The target is thymidylate kinase.

Target sequence: MKKFITFEGGEGSGKTTQCKLLSNSLLKINEENMLTREPGGTVFSEKIRKILVNNSQLDLTVDSEILLIYAARHDHLKKVIIPSLRKKTVICDRFIHSTFAYQSSSKNFLTKLKFIHKNFAFNLMPDITIYLDIKPELGIERSLNHKKVETKFENKNILFHKQIRRNFINLEKKSKKIFKINGEKSEKKIHTQIVDIINSKHYFKKLLPYAL

Starting binder sequence: MFSDEERRELLGLKIALQILLKHGEHPGDPEAEREVERMIRRYRPIYPEAVDLAERIIEALRQ

However plausible they seem, all structures and binding effects described here are computed, not measured.

## Design 1: Leu21Asp

What happens when Leu21, in the binder's first helix, becomes aspartate?

Result: The swap is predicted to be damaging. Leucine rests against the target's Ala71, His74 and Phe120, whereas the aspartate variant cannot be placed reliably. Burying a charge on this largely nonpolar patch is probably costly. The starting binder remains the current lead.

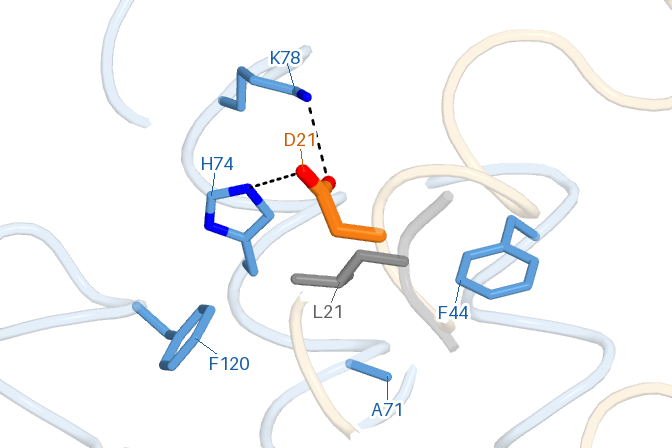
Leu21Asp, with the old side chain in gray, the new one in orange, and target residues including Ala71, His74 and Phe120 in blue. Throughout, dashed lines are the polar contacts of just the one model drawn; some don't hold up in repeat predictions, and the text doesn't count them.

## Design 2: Pro27Leu

How does leucine compare with proline at binder loop position 27?

Result: Leucine is predicted to be advantageous. Proline has no consistent contact with the target, but leucine reaches its Val43, Phe44 and Lys47. The longer nonpolar side chain appears to extend the interface over these helical residues. Pro27Leu joins the current lead.

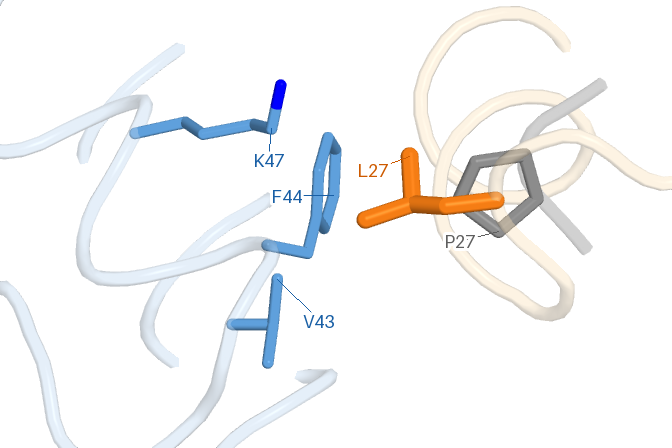
Pro27Leu beside target Val43, Phe44 and Lys47.

## Design 3: Gly24Leu

What follows from replacing Gly24, in the binder's first helix, with leucine?

Result: This is predicted to be strongly damaging, and glycine stays. Gly24 only grazes target Phe44, Asp75 and Lys79. Leucine presses against Phe44, and other contacts shift: some form, but binder Leu13, Leu17 and Leu27 lose target Leu67, Ile116 and Lys47, respectively. The added bulk may force the helix to sit differently.

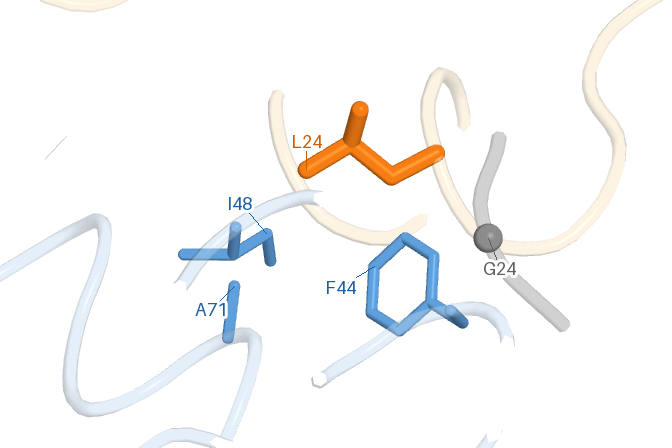
Gly24Leu with target Phe44, Ile48 and Ala71.

## Design 4: Glu25Trp

How does the binder fare with tryptophan for Glu25 in its first helix?

Result: The swap is predicted to be very damaging and is dropped. The backbone of Glu25 hydrogen-bonds to target Lys79; tryptophan instead lies against target Lys78. Binder Leu27 and Leu61 also lose target Phe44 and Ile48, respectively. An acidic side chain may suit the two lysines better than a large ring does.

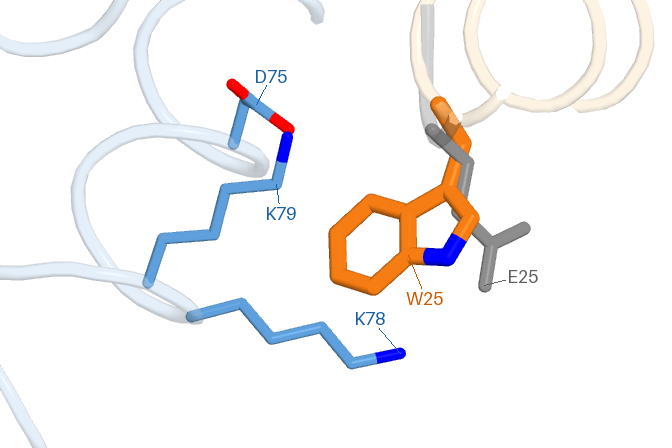
Glu25Trp near target Asp75, Lys78 and Lys79.

## Design 5: Gly24Ala

What does alanine do in place of the binder's Gly24?

Result: Even this small addition is predicted to be strongly damaging, so the current lead stands. The methyl group meets target Phe44, while binder Leu27 loses target Phe44 and Lys47, and binder Leu61 loses target Ile48. The helix seems to approach too closely here to accommodate a side chain.

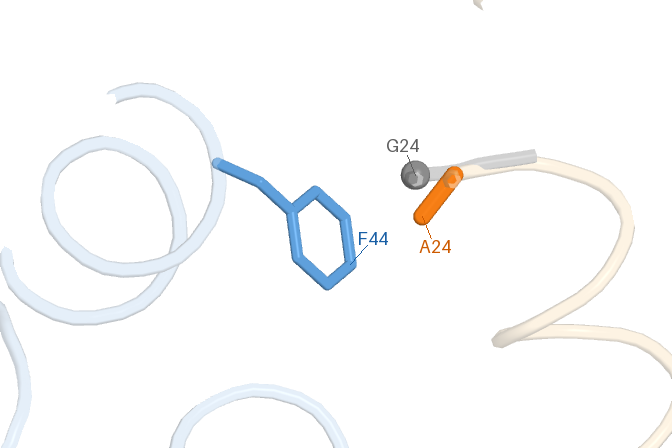
Gly24Ala beside target Phe44.

## Design 6: Glu25Ile

What is the effect of isoleucine at binder position 25?

Result: Isoleucine is predicted to be damaging and is not kept. It only brushes target His74, Asp75 and Lys79, and the backbone hydrogen bond to Lys79 disappears. Binder Leu61 again loses target Ile48. The swap apparently gives up a polar interaction for little packing in return.

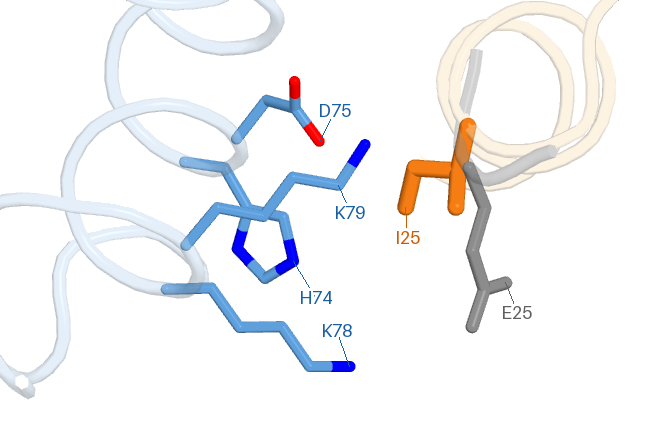
Glu25Ile with target His74, Asp75, Lys78 and Lys79.

## Design 7: Leu17Phe

What if Leu17, in the binder's first helix, becomes phenylalanine?

Result: The change is predicted to be severely damaging, and leucine is retained. Leu17 nestles among target Leu67, Tyr70, Ala71, Ile116 and Phe120. With phenylalanine, no dependable bound arrangement emerges. Both residues are hydrophobic, so the likely problem is fitting a larger, rigid ring into this pocket.

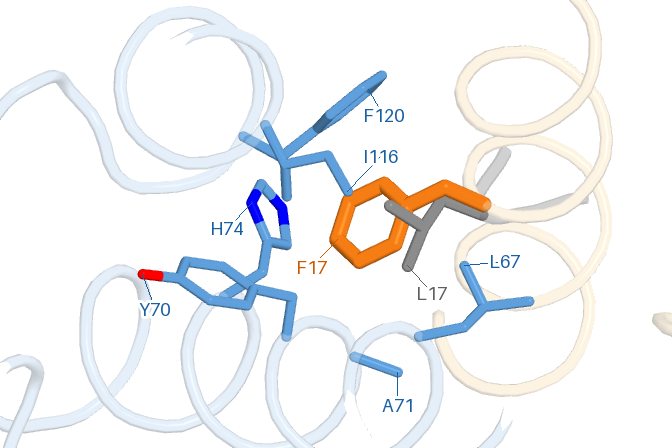
Leu17Phe among target Leu67, Tyr70, Ala71, His74, Ile116 and Phe120.

## Design 8: Leu53Thr

How does threonine perform in place of Leu53, in the binder's third helix?

Result: It is predicted to be highly advantageous. Leucine sits against target Ser64 and Leu67, which threonine only skims, and binder Ile57 picks up contact with Leu67. A smaller, more polar residue may let this helix settle more comfortably, though the contacts alone do not explain so large a gain. Leu53Thr joins Pro27Leu in the current lead.

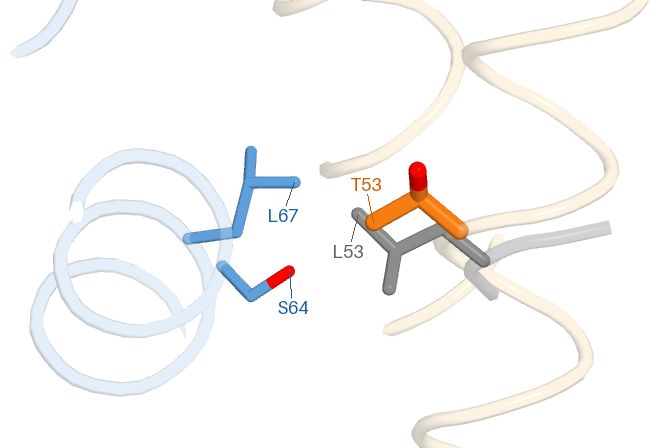
Leu53Thr beside target Ser64 and Leu67.

## Design 9: Lys14Ile

What comes of exchanging Lys14, in the binder's first helix, for isoleucine?

Result: The exchange is predicted to be very damaging and is discarded. Lysine lies along target Phe115 and Phe120, while the variant's placement is uncertain. Lysine's long, flexible carbon chain can cover aromatic rings with its charge left in water, which a short, branched residue probably cannot imitate.

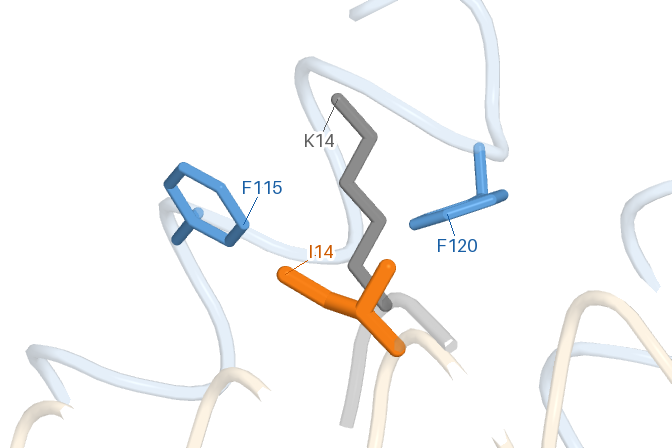
Lys14Ile with target Phe115 and Phe120.

## Design 10: Leu61Arg

What happens with arginine for Leu61, in the binder's third helix?

Result: Arginine is predicted to be severely damaging, leaving the current lead unchanged. Leu61 fits among target Phe44, Lys47, Ile48 and Ile51, and its backbone hydrogen-bonds to Lys47. The variant yields no trustworthy complex, plausibly because this mostly greasy patch cannot house a long, charged side chain.

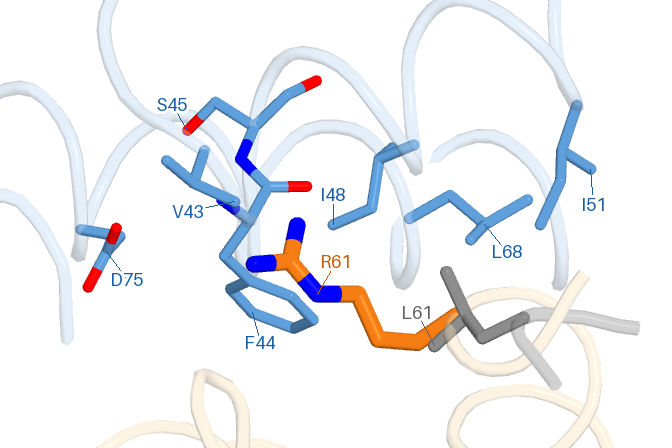
Leu61Arg laid onto the earlier design's pose, with target residues including Phe44, Ile48, Ile51 and Leu68.

## Design 11: Gln18Glu and Leu20Ile

How do Gln18Glu and Leu20Ile act together in the binder's first helix?

Result: The pair is predicted to be advantageous. Glutamate keeps glutamine's contact with target Phe120. Leu20 rests on target Leu67 and Ala71, whereas isoleucine makes only glancing contact with these and target Phe44. The contacts offer no clear explanation, and neither swap can be credited alone. Both enter the current lead.

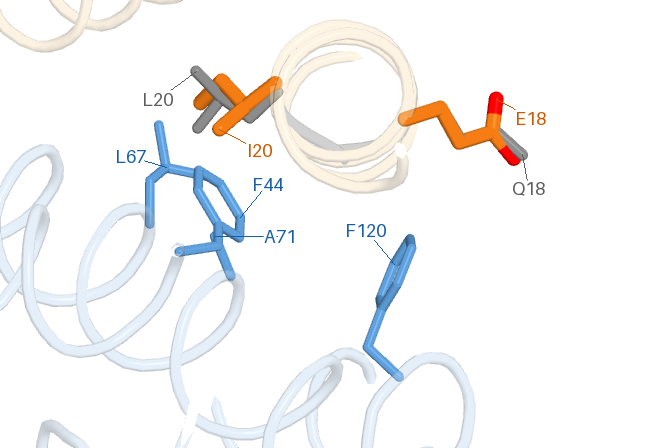
Gln18Glu and Leu20Ile with target Phe44, Leu67, Ala71 and Phe120.

## Design 12: Lys14Phe

How does phenylalanine compare with lysine at binder position 14?

Result: Phenylalanine is predicted to be damaging, so lysine stays. The ring keeps contact with target Phe115 and Phe120 and adds Ile116 and Asn119, yet the wider contact does not pay off. As with isoleucine, the loss of lysine's flexibility or charge may matter more.

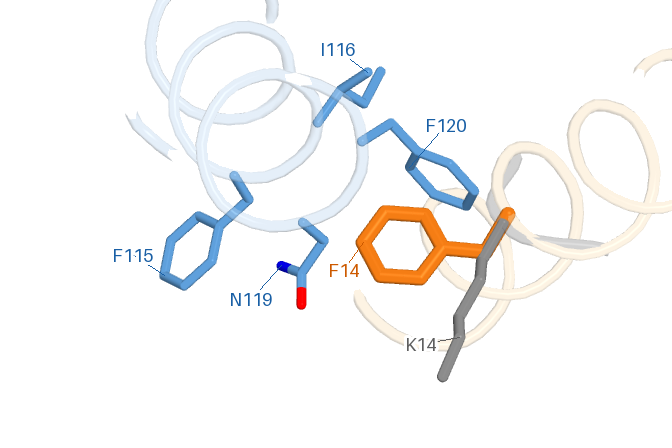
Lys14Phe among target Phe115, Ile116, Asn119 and Phe120.

## Design 13: Glu25Tyr

What if the binder's Glu25 becomes tyrosine?

Result: This swap is predicted to be damaging and is set aside. Tyrosine preserves the backbone hydrogen bond to target Lys79, adds a hydrogen bond to target Lys78 and leans on both. These contacts do not explain the decline. Tryptophan, isoleucine and tyrosine all remove a negative charge near the lysines, a possible common cause.

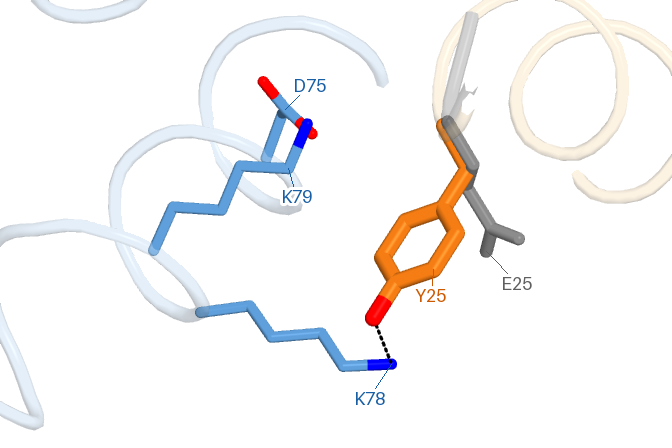
Glu25Tyr beside target Asp75, Lys78 and Lys79.

## Design 14: Gly24Trp

What does tryptophan do at binder position 24?

Result: It is predicted to be strongly damaging, and the current lead keeps glycine. Where glycine lightly touches target Phe44 and Lys79, tryptophan lies against Phe44, and binder Leu27 loses its own contact with that ring. Small, medium and large replacements all fare poorly, which suggests a lack of room.

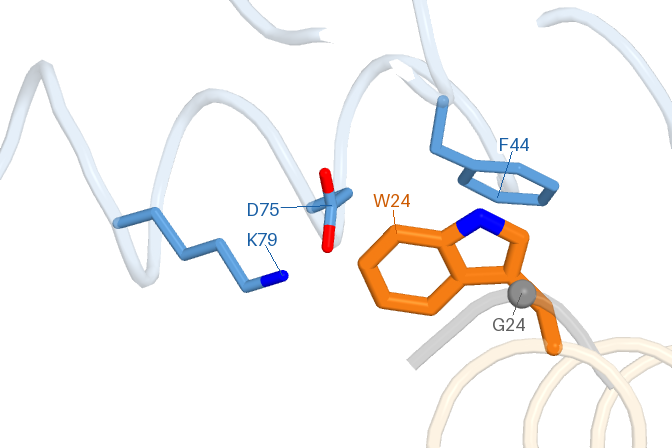
Gly24Trp with target Phe44, Asp75 and Lys79.

## Design 15: Leu10Glu and Gln63Phe

What follows from combining Leu10Glu, in the binder's first helix, with Gln63Phe at its C-terminus?

Result: Together they are predicted to be damaging, and neither is kept. Leu10 contacts target Thr111, Lys112 and Phe115, but glutamate retains only Phe115. Position 63 has no lasting target contact with either side chain. Lost nonpolar packing at position 10 is a plausible cause, though the swaps are not tested separately.

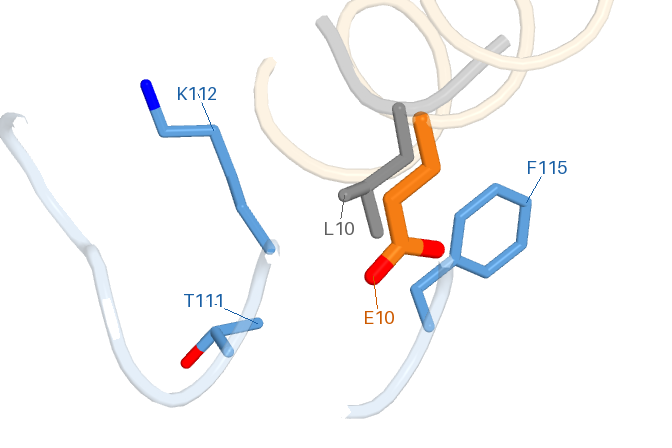
Leu10Glu near target Thr111, Lys112 and Phe115.

## Design 16: Glu25Thr and Ile57Arg

How does the binder respond to Glu25Thr in its first helix plus Ile57Arg in its third?

Result: The combination is predicted to be very damaging and is dropped. In the current lead, Glu25 hydrogen-bonds through its backbone to target Lys79, and Ile57 covers target Leu67 and Leu68. The variant has no reliable placement. Arginine may suit those leucines poorly, but losing glutamate could also contribute.

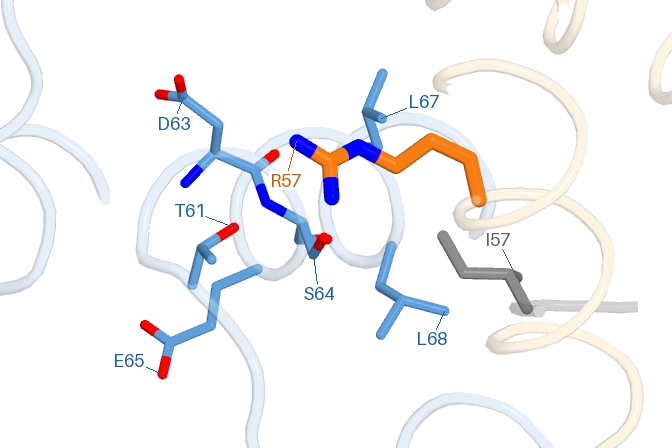
Ile57Arg laid onto the earlier design's pose, with target residues including Ser64, Leu67 and Leu68.

## Design 17: Ala16Leu and Glu25Trp

What is the joint effect of Ala16Leu and Glu25Trp in the binder's first helix?

Result: This design is predicted to be severely damaging, so the current lead holds. Ala16 normally sits against target Leu67 and Glu25 bonds to target Lys79, but the variant's binding arrangement is unresolved. Glu25Trp alone is already very unfavorable in an earlier background, so little can be inferred about Ala16Leu.

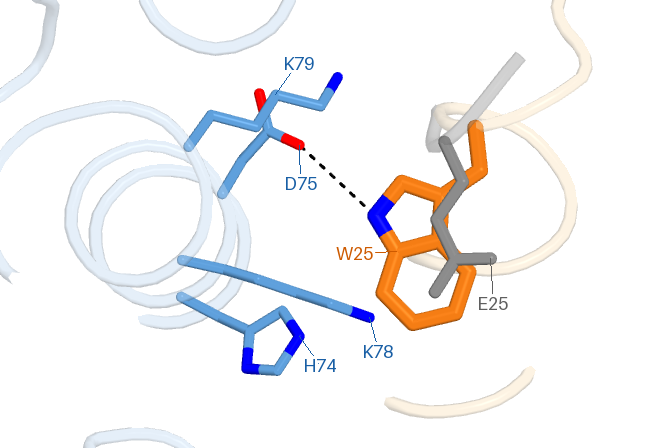
Glu25Trp with target His74, Asp75, Lys78 and Lys79.

## Design 18: Leu21Thr

What happens when threonine replaces the binder's Leu21?

Result: Threonine is predicted to be tolerated, with essentially no change, and the current lead keeps leucine. Contacts with target Ala71 and His74 survive, while that with Phe120 goes. Binder Ile20 gains target Ala71, and binder Glu25 takes over from Leu27 on target Phe44 while nearing the like-charged target Asp75. Compared with aspartate, this suggests that position 21 accepts a smaller side chain more readily than a negative charge.

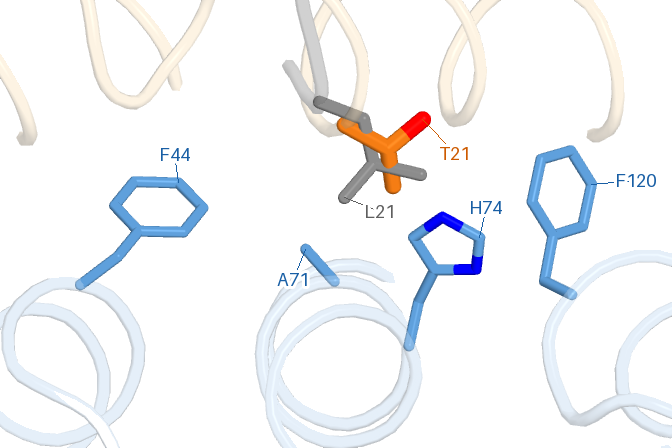
Leu21Thr among target Phe44, Ala71, His74 and Phe120.

## The overall lead and the target's preferences

Design 11 is the best overall. It carries Gln18Glu, Leu20Ile, Pro27Leu and Leu53Thr, which together are predicted to be highly advantageous relative to the start.

Final binder sequence: MFSDEERRELLGLKIALEIILKHGEHLGDPEAEREVERMIRRYRPIYPEAVDTAERIIEALRQ

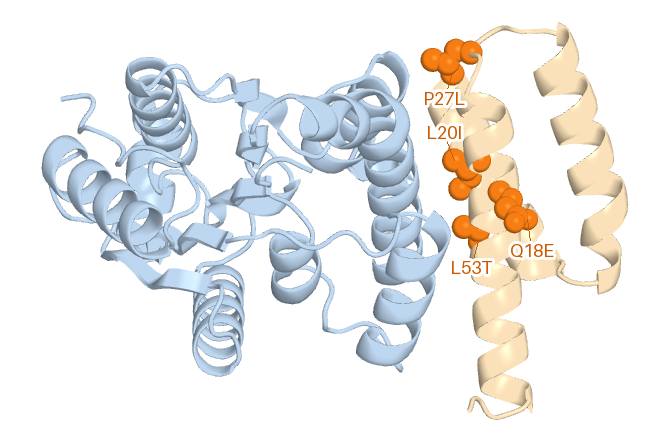
The whole final complex, with the target in pale blue, the binder in pale orange and side chains that differ from the start as orange spheres.

The predictions favor a largely nonpolar, carefully sized surface against the target's helices. At its center, binder Leu17 fills the pocket around target Leu67, Tyr70, Ala71, Ile116 and Phe120. Binder Leu10 and Leu13 continue that surface toward target Lys112, and position 21 takes leucine or threonine. From the third helix, Ile57 covers target Leu67 and Leu68, and Leu61 meets target Phe44, Ile48 and Ile51. Leucine at binder loop position 27 adds packing on Phe44.

Elsewhere on the binder, the predictions favor glycine at 24, lysine at 14, glutamate at 25 and threonine over leucine at 53, with Glu18 and Ile20 supported only as a pair. They disfavor enlarging Gly24, putting phenylalanine at 17, and trading Lys14 or Glu25 for hydrophobic residues, even when contacts increase. They also argue against charge on the nonpolar face: aspartate at 21, arginine at 61 and, less certainly because the swaps are paired, glutamate at 10 and arginine at 57.